The starting design is a 64-residue minibinder that lays two helices and their connecting loop against its target, a eukaryotic ADP-ribosylation factor.

Target sequence: MGNIFHRLFGNKEMRILMVGLDAAGKTSILYKLKLGEIVTTIPTIGFNVETVEYKSISFTVWDVGGQDKIRPLWRHYFQNTQGIIFVVDSNDRERIHEARDELTRMLGEDELRDAALLVFANKQDLPNAMTASELTDKMSLHSLRSRSWFIQATCAISGEGLYEGLDWLCSTLKTR

Starting design: GKEELIRRTAAVQREQREILAELGINFRPPRPSRRRTEAQLERDLEFDQGLLRILRRMRREAAQ

Predicted complex (target, then binder):
């Protein structure tokens, strides 16, 4: 399993934004991507930048939604970004439209126009979670005409779906 | 060398945190790492200095 992540990313230096509303599961995903390393540095409203030594990937992680005054800081982090991982709580029907609005606003930034979008439909282990198909509709992903995007059902707690999503992202970034 | 770049980055990040606190923004930057090359650390410092300039501007505008 660790070797698979190494094969996907190799020694490429990449900047990946991992974003989403608070409590969407970003911390759990980071934990699984680091193969069990404990990630204790993530309050849900801060910025974290990590370079995975084995993979040369920088993840910038923060909550979308919140203080509009910090968006100039966000734009600084958009520079040189190759991919966006947008994490969605598939079970949070009350906030899905908020997540869509924040994604739409973020994708409107010029600095991100060429970034590939991977959506993790997270928390699929929950019995009433929205399907990836349902989330595609609620997030208006089909309206993204000139952007490479993919939605992947995930359970960050078990790690299910993470490799499949990252495989798509890696393959997409390699063809550029 | 690397230790100096790490110290300078830490100092920049400390000022970032002070300004963020004044503005009511929660932010926890990553700690500098000796595992990165000297060139990577130089780019990291330049990135953080750019971020600091943005924070200083935001503080000035908030004071008006």
């Amino acid at each position: 399993m660790g070797n698979i992540f190494h094969r996907l990313f190799g020694n490429k230096e990449m900047r990946i934004l991992m974003v989403g509303l608070d409590a969407a599961g970003k911390t759990s995903i980071l934990y699984k991507l680091k193969l069990g390393e404990i990630v204790t540095t993530i309050p849900t409203i801060g910025f974290n930048v990590e370079t995975v030594e084995y993979k040369s990937i920088s993840f910038t992680v923060w909550d979308v939604g919140g203080q509009d005054k910090i968006r100039p800081l966000w734009r600084h982090y958009f520079q040189n970004t190759q991919g966006i991982i947008f994490v969605v709580d598939s079970n949070d029907r009350e906030r899905i439209h908020e997540a869509r609005d924040e994604l739409t606003r973020m994708l409107g930034e010029d600095e991100l126009r060429d970034a590939a979008l991977l959506v993790f439909a997270n928390k699929q282990d929950l019995p009433n979670a929205m399907t990836a198909s349902e989330l595609t509709d609620k997030m208006s992903l089909h309206s993204l005409r000139s952007r490479s995007w993919f939605i992947q059902a995930t359970c960050a707690i078990s790690g299910e779906g993470l490799y499949e999503g990252l495989d798509w992202l890696c393959s997409t970034l390699k063809t550029r | 060398g690397k230790e100096e770049l790490i110290r300078r980055t830490a100092a920049v990040q400390r000022e970032q945190r002070e300004i963020l606190a004044e503005l009511g923004i929660n932010f926890r930057p990553p700690r500098p790492s000796r595992r990165r090359t000297e060139a990577q650390l130089e780019r990291d410092l330049e990135f953080d200095q750019g971020l600091l300039r943005i924070l200083r501007r935001m503080r000035r505008e908030a004071a008006q």

All structures and binding outcomes here are computed predictions, not measurements.

In the binder's first helix, L23 makes a backbone hydrogen bond to target K69. In the loop, I25 rests against target K69 and I70, F27 against target F47 and Y77, and P30 against target V49. The second helix presents the binder's own F47, along with L51, I54, L55 and M58, to a helical patch formed by target P72, L73, H76 and Y77.

The first mutant is L55R, and predicted binding is greatly diminished. Leucine in this second-helix position lies against target L73, whereas with arginine the binder finds no reliable placement. The likely reason is that a charged group is costly to hold against a hydrophobic side chain. The starting design stays.

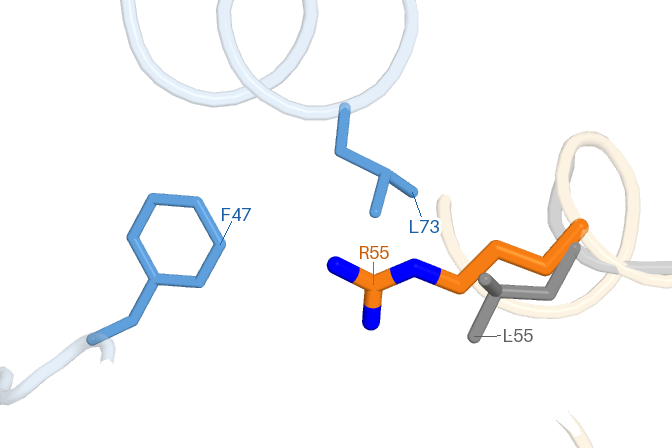
L55R is laid onto the earlier design's pose near target F47 and L73, with the old side chain gray, the new one orange and target residues blue. Each close-up shows one of several predicted models, with close polar atoms joined by dashes; a bond that most other predictions lack is treated as absent in the text.

Against the target, the L20A form is predicted to perform better than the starting design. L20, in the first helix, only grazes target L73, and alanine makes no lasting contact. Elsewhere, binder R43 gains a salt bridge to target E13, while binder L51 loses its backbone hydrogen bond to target H76. The benefit seems indirect, perhaps because a smaller side chain lets the helices settle differently. L20A is carried forward.

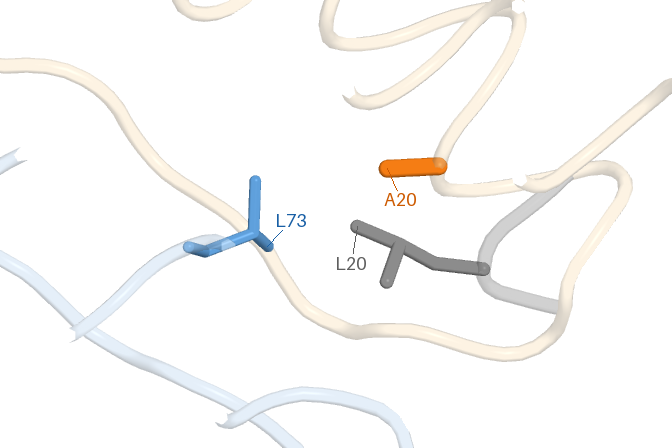
L20A is shown with target L73.

Against the best design so far, P30A with L55F likely wins on predicted binding. In the loop, proline touches target V49 and T51, while alanine meets T51 and E53. Phenylalanine keeps leucine's hydrophobic partner, target L73. Binder N26 also rearranges: it trades a backbone hydrogen bond with target F47 for one with N48, bonds to the backbone of G46 and nestles against that same F47. Removing proline may free the loop to follow the target's strand, but neither replacement can be credited alone. Both are kept.

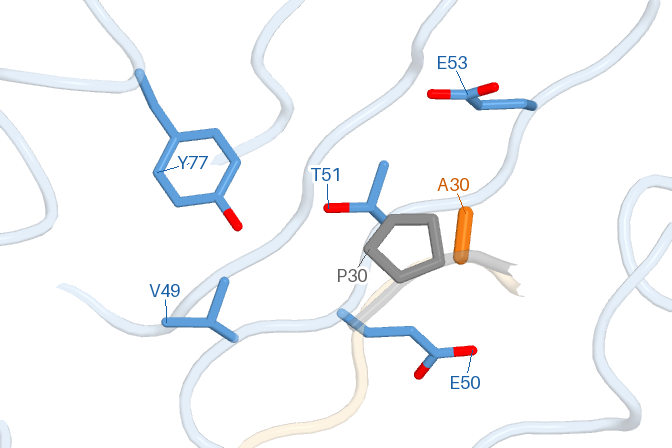
P30A is shown with target V49, E50, T51, E53 and Y77.

The P29Y mutant is predicted to be a worse binder than the best design so far. This loop proline only brushes target T51. Tyrosine leans on target V49, but the binder shifts and its N26 loses the newly acquired contacts with target G46, F47 and N48, reverting to its earlier backbone bond. The added contact apparently costs the loop its fit, and proline stays.

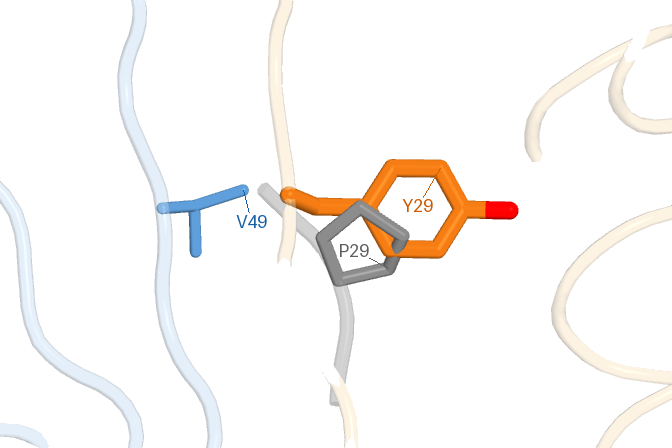
P29Y is shown beside target V49.

Next comes Q40S, which hurts computed binding. Q40, in the second helix, has only a glancing contact with target E13, and serine has no stable partner. Binder N26 again loses its contacts with target G46, F47 and N48, although the local contacts do not explain why. Glutamine is retained.

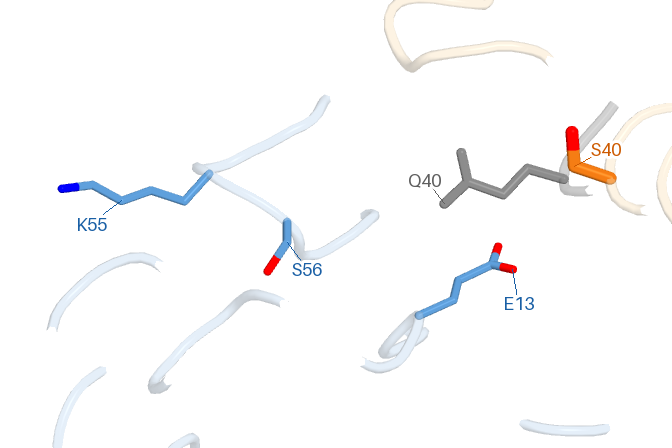
Q40S is shown with target E13, K55 and S56.

Relative to the best design so far, R28N with R43Y makes the modelled interaction neither stronger nor weaker. In the loop, asparagine preserves the backbone hydrogen bonds to target V49 and T51 and adds a hydrogen bond and close contact with target E50. In the second helix, tyrosine exchanges the salt bridge to target E13 for a hydrogen bond to target N80. Gains and losses may cancel, or both may be small. Neither replacement is adopted.

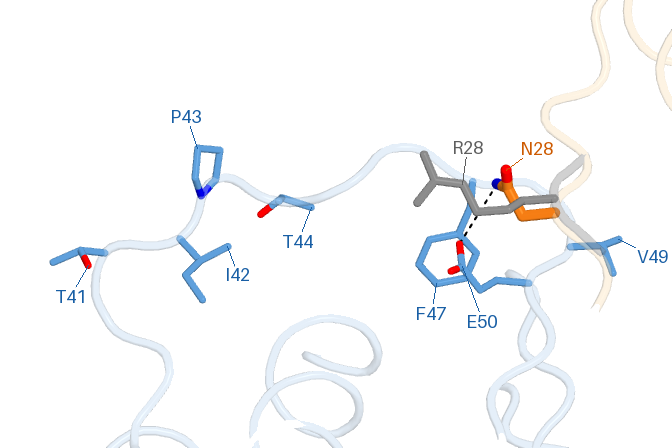
R28N is shown with target residues including T44, F47, V49 and E50.

In mutant G50Y, predicted binding is sharply diminished. G50, in the second helix, sits just within reach of target H76, and with tyrosine there is no dependable bound arrangement. Glycine probably allows a close approach that leaves no room for a ring, and it stays.

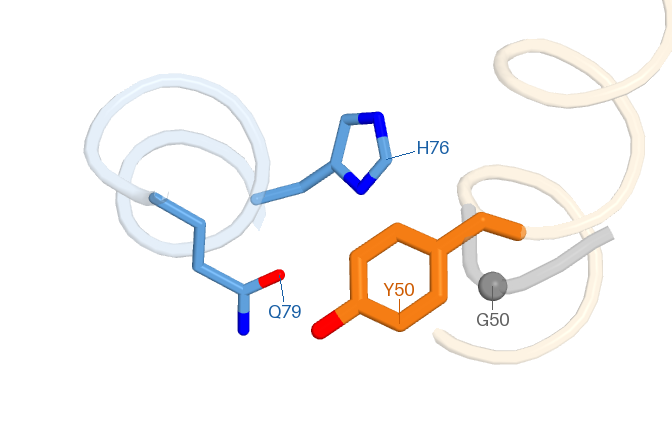
G50Y is shown with target H76 and Q79.

The form carrying F27M and R28H is predicted to perform far worse than the best design so far. Binder residue 27 moves from target V49 to P43, and residue 28 gives up its backbone bonds with target V49 and T51 for one with T44. The binder shifts, and the network around its N26 is disrupted. The loop appears to have slid off the strand, though either replacement could be responsible. Both are dropped.

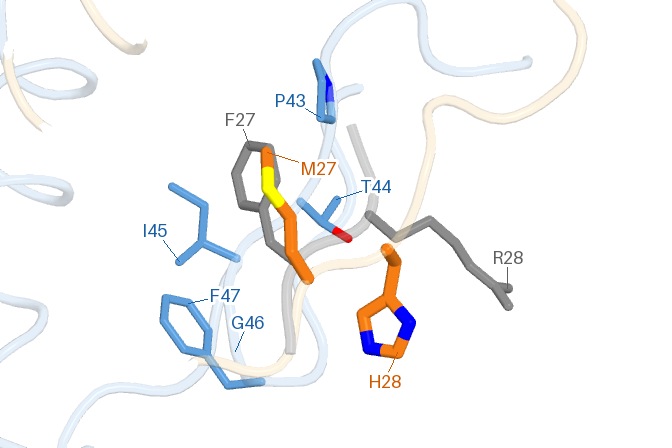
F27M and R28H are shown with target P43 through F47, with the old binder laid onto the new pose.

Against the best design so far, R43T with I54T likely loses on predicted binding. Threonine at binder position 43 loses the salt bridge to target E13. At 54 it keeps isoleucine's contacts with target P72, L73 and H76 and adds a hydrogen bond to H76. However, binder F47 loses its contact with target R15 and its backbone bond to H76. The new polar contact apparently cannot offset a less well seated second helix, and the pair is set aside.

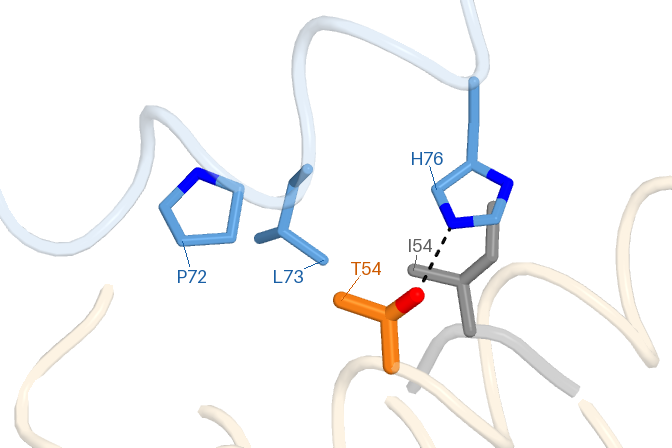
I54T is shown with target P72, L73 and H76.

The mutant combining N26Q and F27M is expected to be a much worse binder than the best design so far. Binder N26 engages target G46, F47, N48 and V49, whereas the longer glutamine makes only a backbone bond with target F47. Methionine loses phenylalanine's contact with target V49, the binder shifts, and its R28 unpairs from target V49 and T51. Asparagine's reach, the aromatic ring or both may hold the loop in register, so both original residues stay.

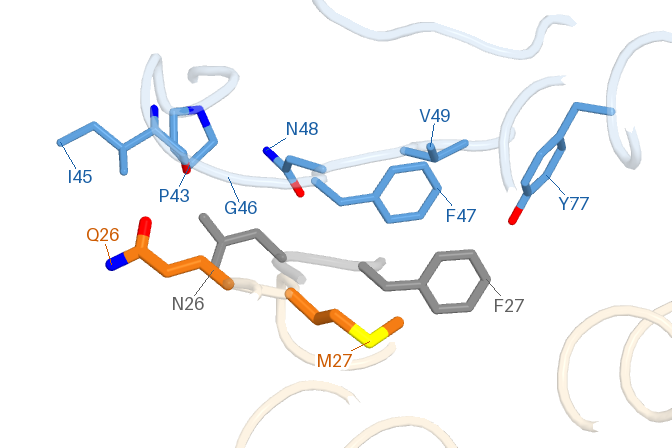
N26Q and F27M are shown with target residues including G46, F47, N48 and V49.

Next is R31Y with G50E, which badly hurts predicted binding. Loop position 31 has no persistent target contact before or after. Glutamate presses against target H76, which glycine only skims, and binder I54 loses touch with target L73. Crowding at binder position 50 would fit the G50Y result, although an effect of R31Y cannot be excluded. Neither is kept.

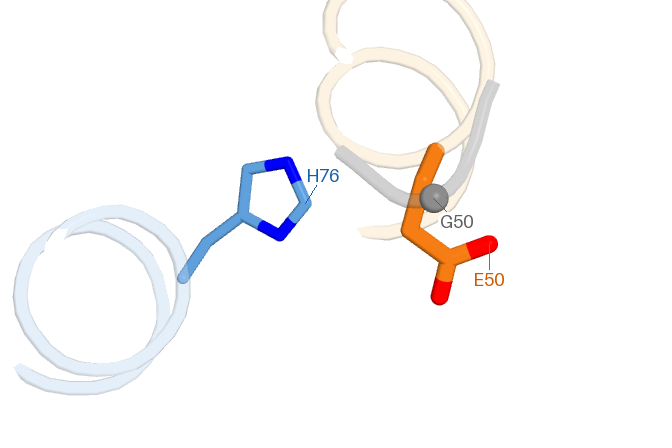
G50E is shown beside target H76.

Relative to the best design so far, the binder replacement F47L makes the modelled interaction much weaker. In the second helix, phenylalanine spans target R15, H76 and Y77. Leucine keeps the latter two, including the backbone bond to H76, but misses R15. The binder shifts, and its N26 loses contacts with target G46, F47 and N48. A broad aromatic face, well suited to lying against arginine, may steady the whole interface. Phenylalanine remains.

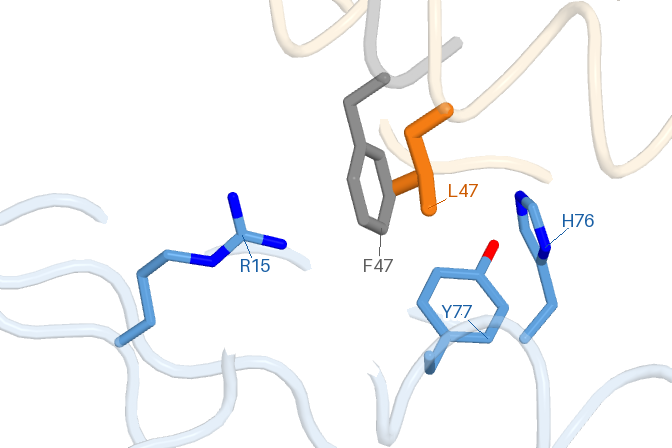
Binder F47L is shown with target R15, H76 and Y77.

In the mutant with I54V and F55Y, predicted binding is preserved. Valine still meets target P72, L73 and H76, and tyrosine still covers target L73. These second-helix positions seem to tolerate conservative changes that retain a branched hydrophobic side chain and an aromatic ring. With no clear gain, the best design so far is unchanged.

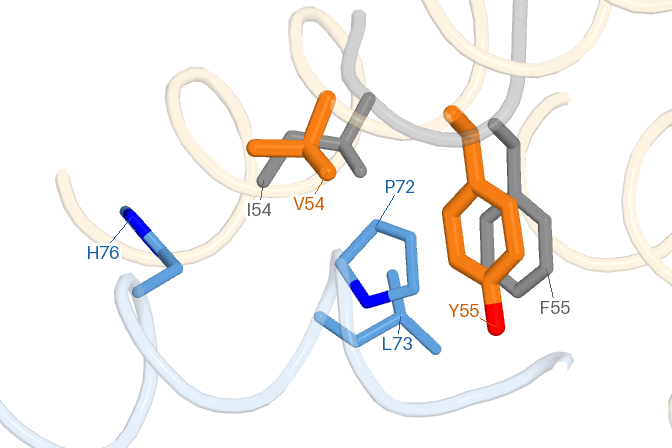
I54V and F55Y are shown with target P72, L73 and H76.

The form with F27Y and L51Y is predicted to perform far worse than the best design so far. Beforehand, binder F27 lies against target V49 and binder L51 against target H76 and Y77. Afterwards, no trustworthy placement emerges. Extra bulk or a buried hydroxyl could spoil either site, but the effects cannot be separated. Both replacements are discarded.

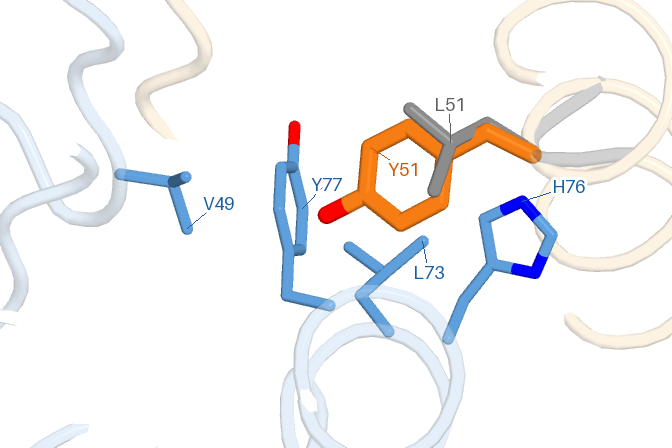
L51Y is laid onto the earlier design's pose with target V49, L73, H76 and Y77.

Against the best design so far, binder F47V likely loses heavily on predicted binding. Phenylalanine's contacts with target R15, H76 and Y77 give way to a complex with no settled arrangement. Valine is shorter than leucine and less suited to helices, and the two results together suggest that hydrophobicity alone is insufficient here. Phenylalanine stays.

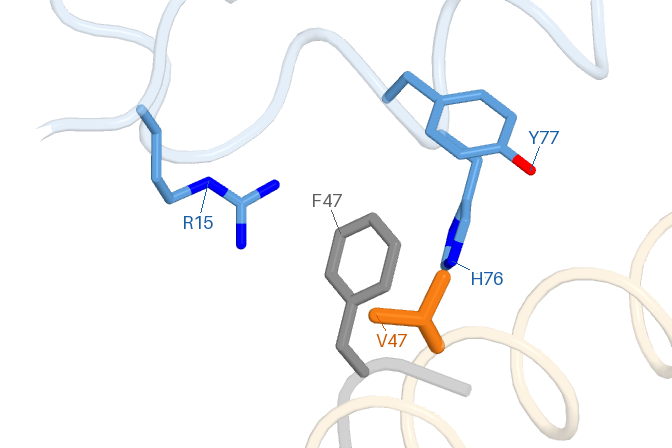
Binder F47V is shown with target R15, H76 and Y77.

The mutant pairing I25W with N26K is modelled as a much worse binder than the best design so far. Tryptophan leaves isoleucine's partners, target K69 and I70, for target F47 and L73. Lysine replaces asparagine's network with a contact to target P43 and a backbone bond to target F47. Binder F27 also loses target V49, and binder I54 and M58 lose target P72. The larger loop residues seem to disturb both parts of the interface, and neither is adopted.

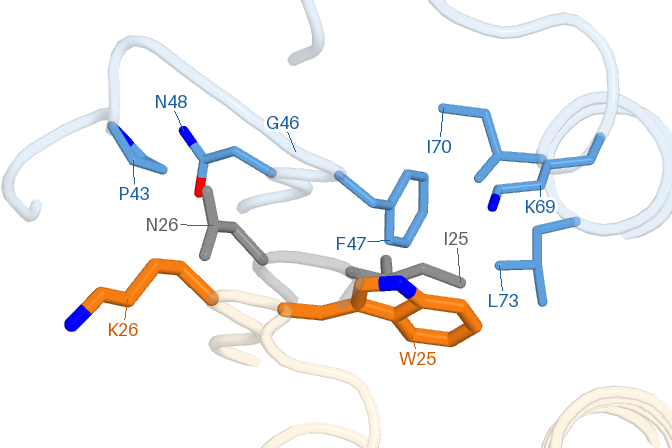
I25W and N26K are shown with target P43, G46, F47, N48, K69, I70 and L73.

Next is L23E with F55K, which severely hurts computed binding. Binder L23 makes a backbone bond to target K69 and binder F55 covers target L73, but the mutant has no convincing bound position. Lysine against L73 echoes the mismatch inferred for L55R, although glutamate may contribute too. The pair is rejected.

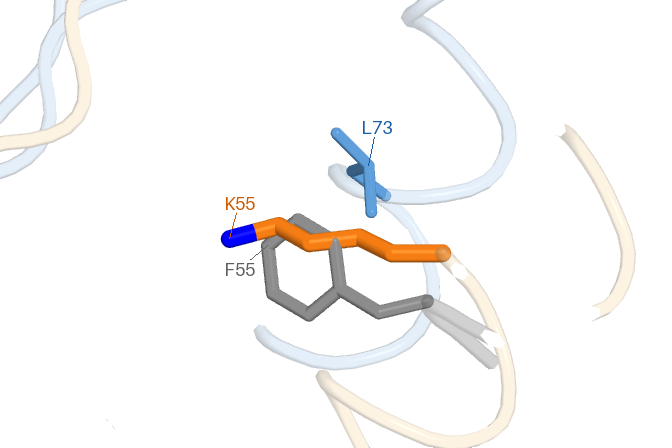
F55K is shown beside target L73.

The best design overall carries L20A, P30A and L55F. It is predicted to bind far better than the starting design, with a confidently modelled interface.

Final design: GKEELIRRTAAVQREQREIAAELGINFRPARPSRRRTEAQLERDLEFDQGLLRIFRRMRREAAQ

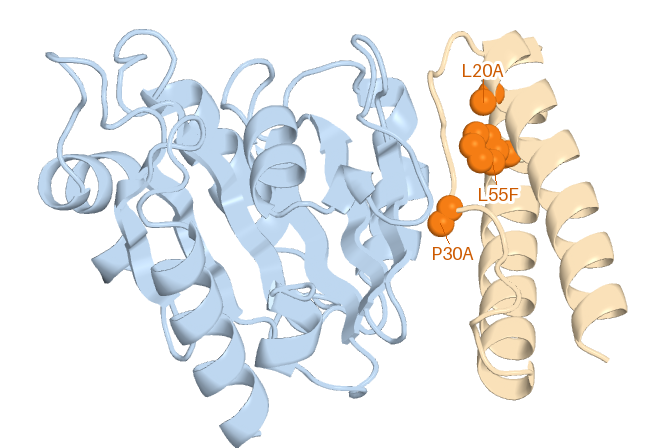
The whole final complex is shown with the target pale blue, the binder pale orange and the side chains that differ from the start as orange spheres.

The predictions favor a binder that holds two neighboring surfaces. Along target G46 to E53, they favor a loop that pairs backbone to backbone through binder positions 26 and 28, with asparagine at 26, phenylalanine at 27 and a small alanine at 30. Position 28 can be arginine or asparagine and still pair. Nearby, binder L23 and I25 engage target K69, and alanine is preferred to leucine at binder position 20.

On the target's P72, L73, H76 and Y77 patch, the predictions favor a hydrophobic helix face: an aromatic binder F47 that also reaches target R15, leucine at 51, isoleucine or valine at 54, phenylalanine or tyrosine at 55, and methionine at 58. Glycine suits the close approach at binder position 50, while the salt bridge from binder R43 to target E13 appears replaceable. The predictions disfavor positive charge at binder position 55, bulk at 50, smaller aliphatic side chains at 47, and loop replacements that gain a local contact while pulling the backbone out of register.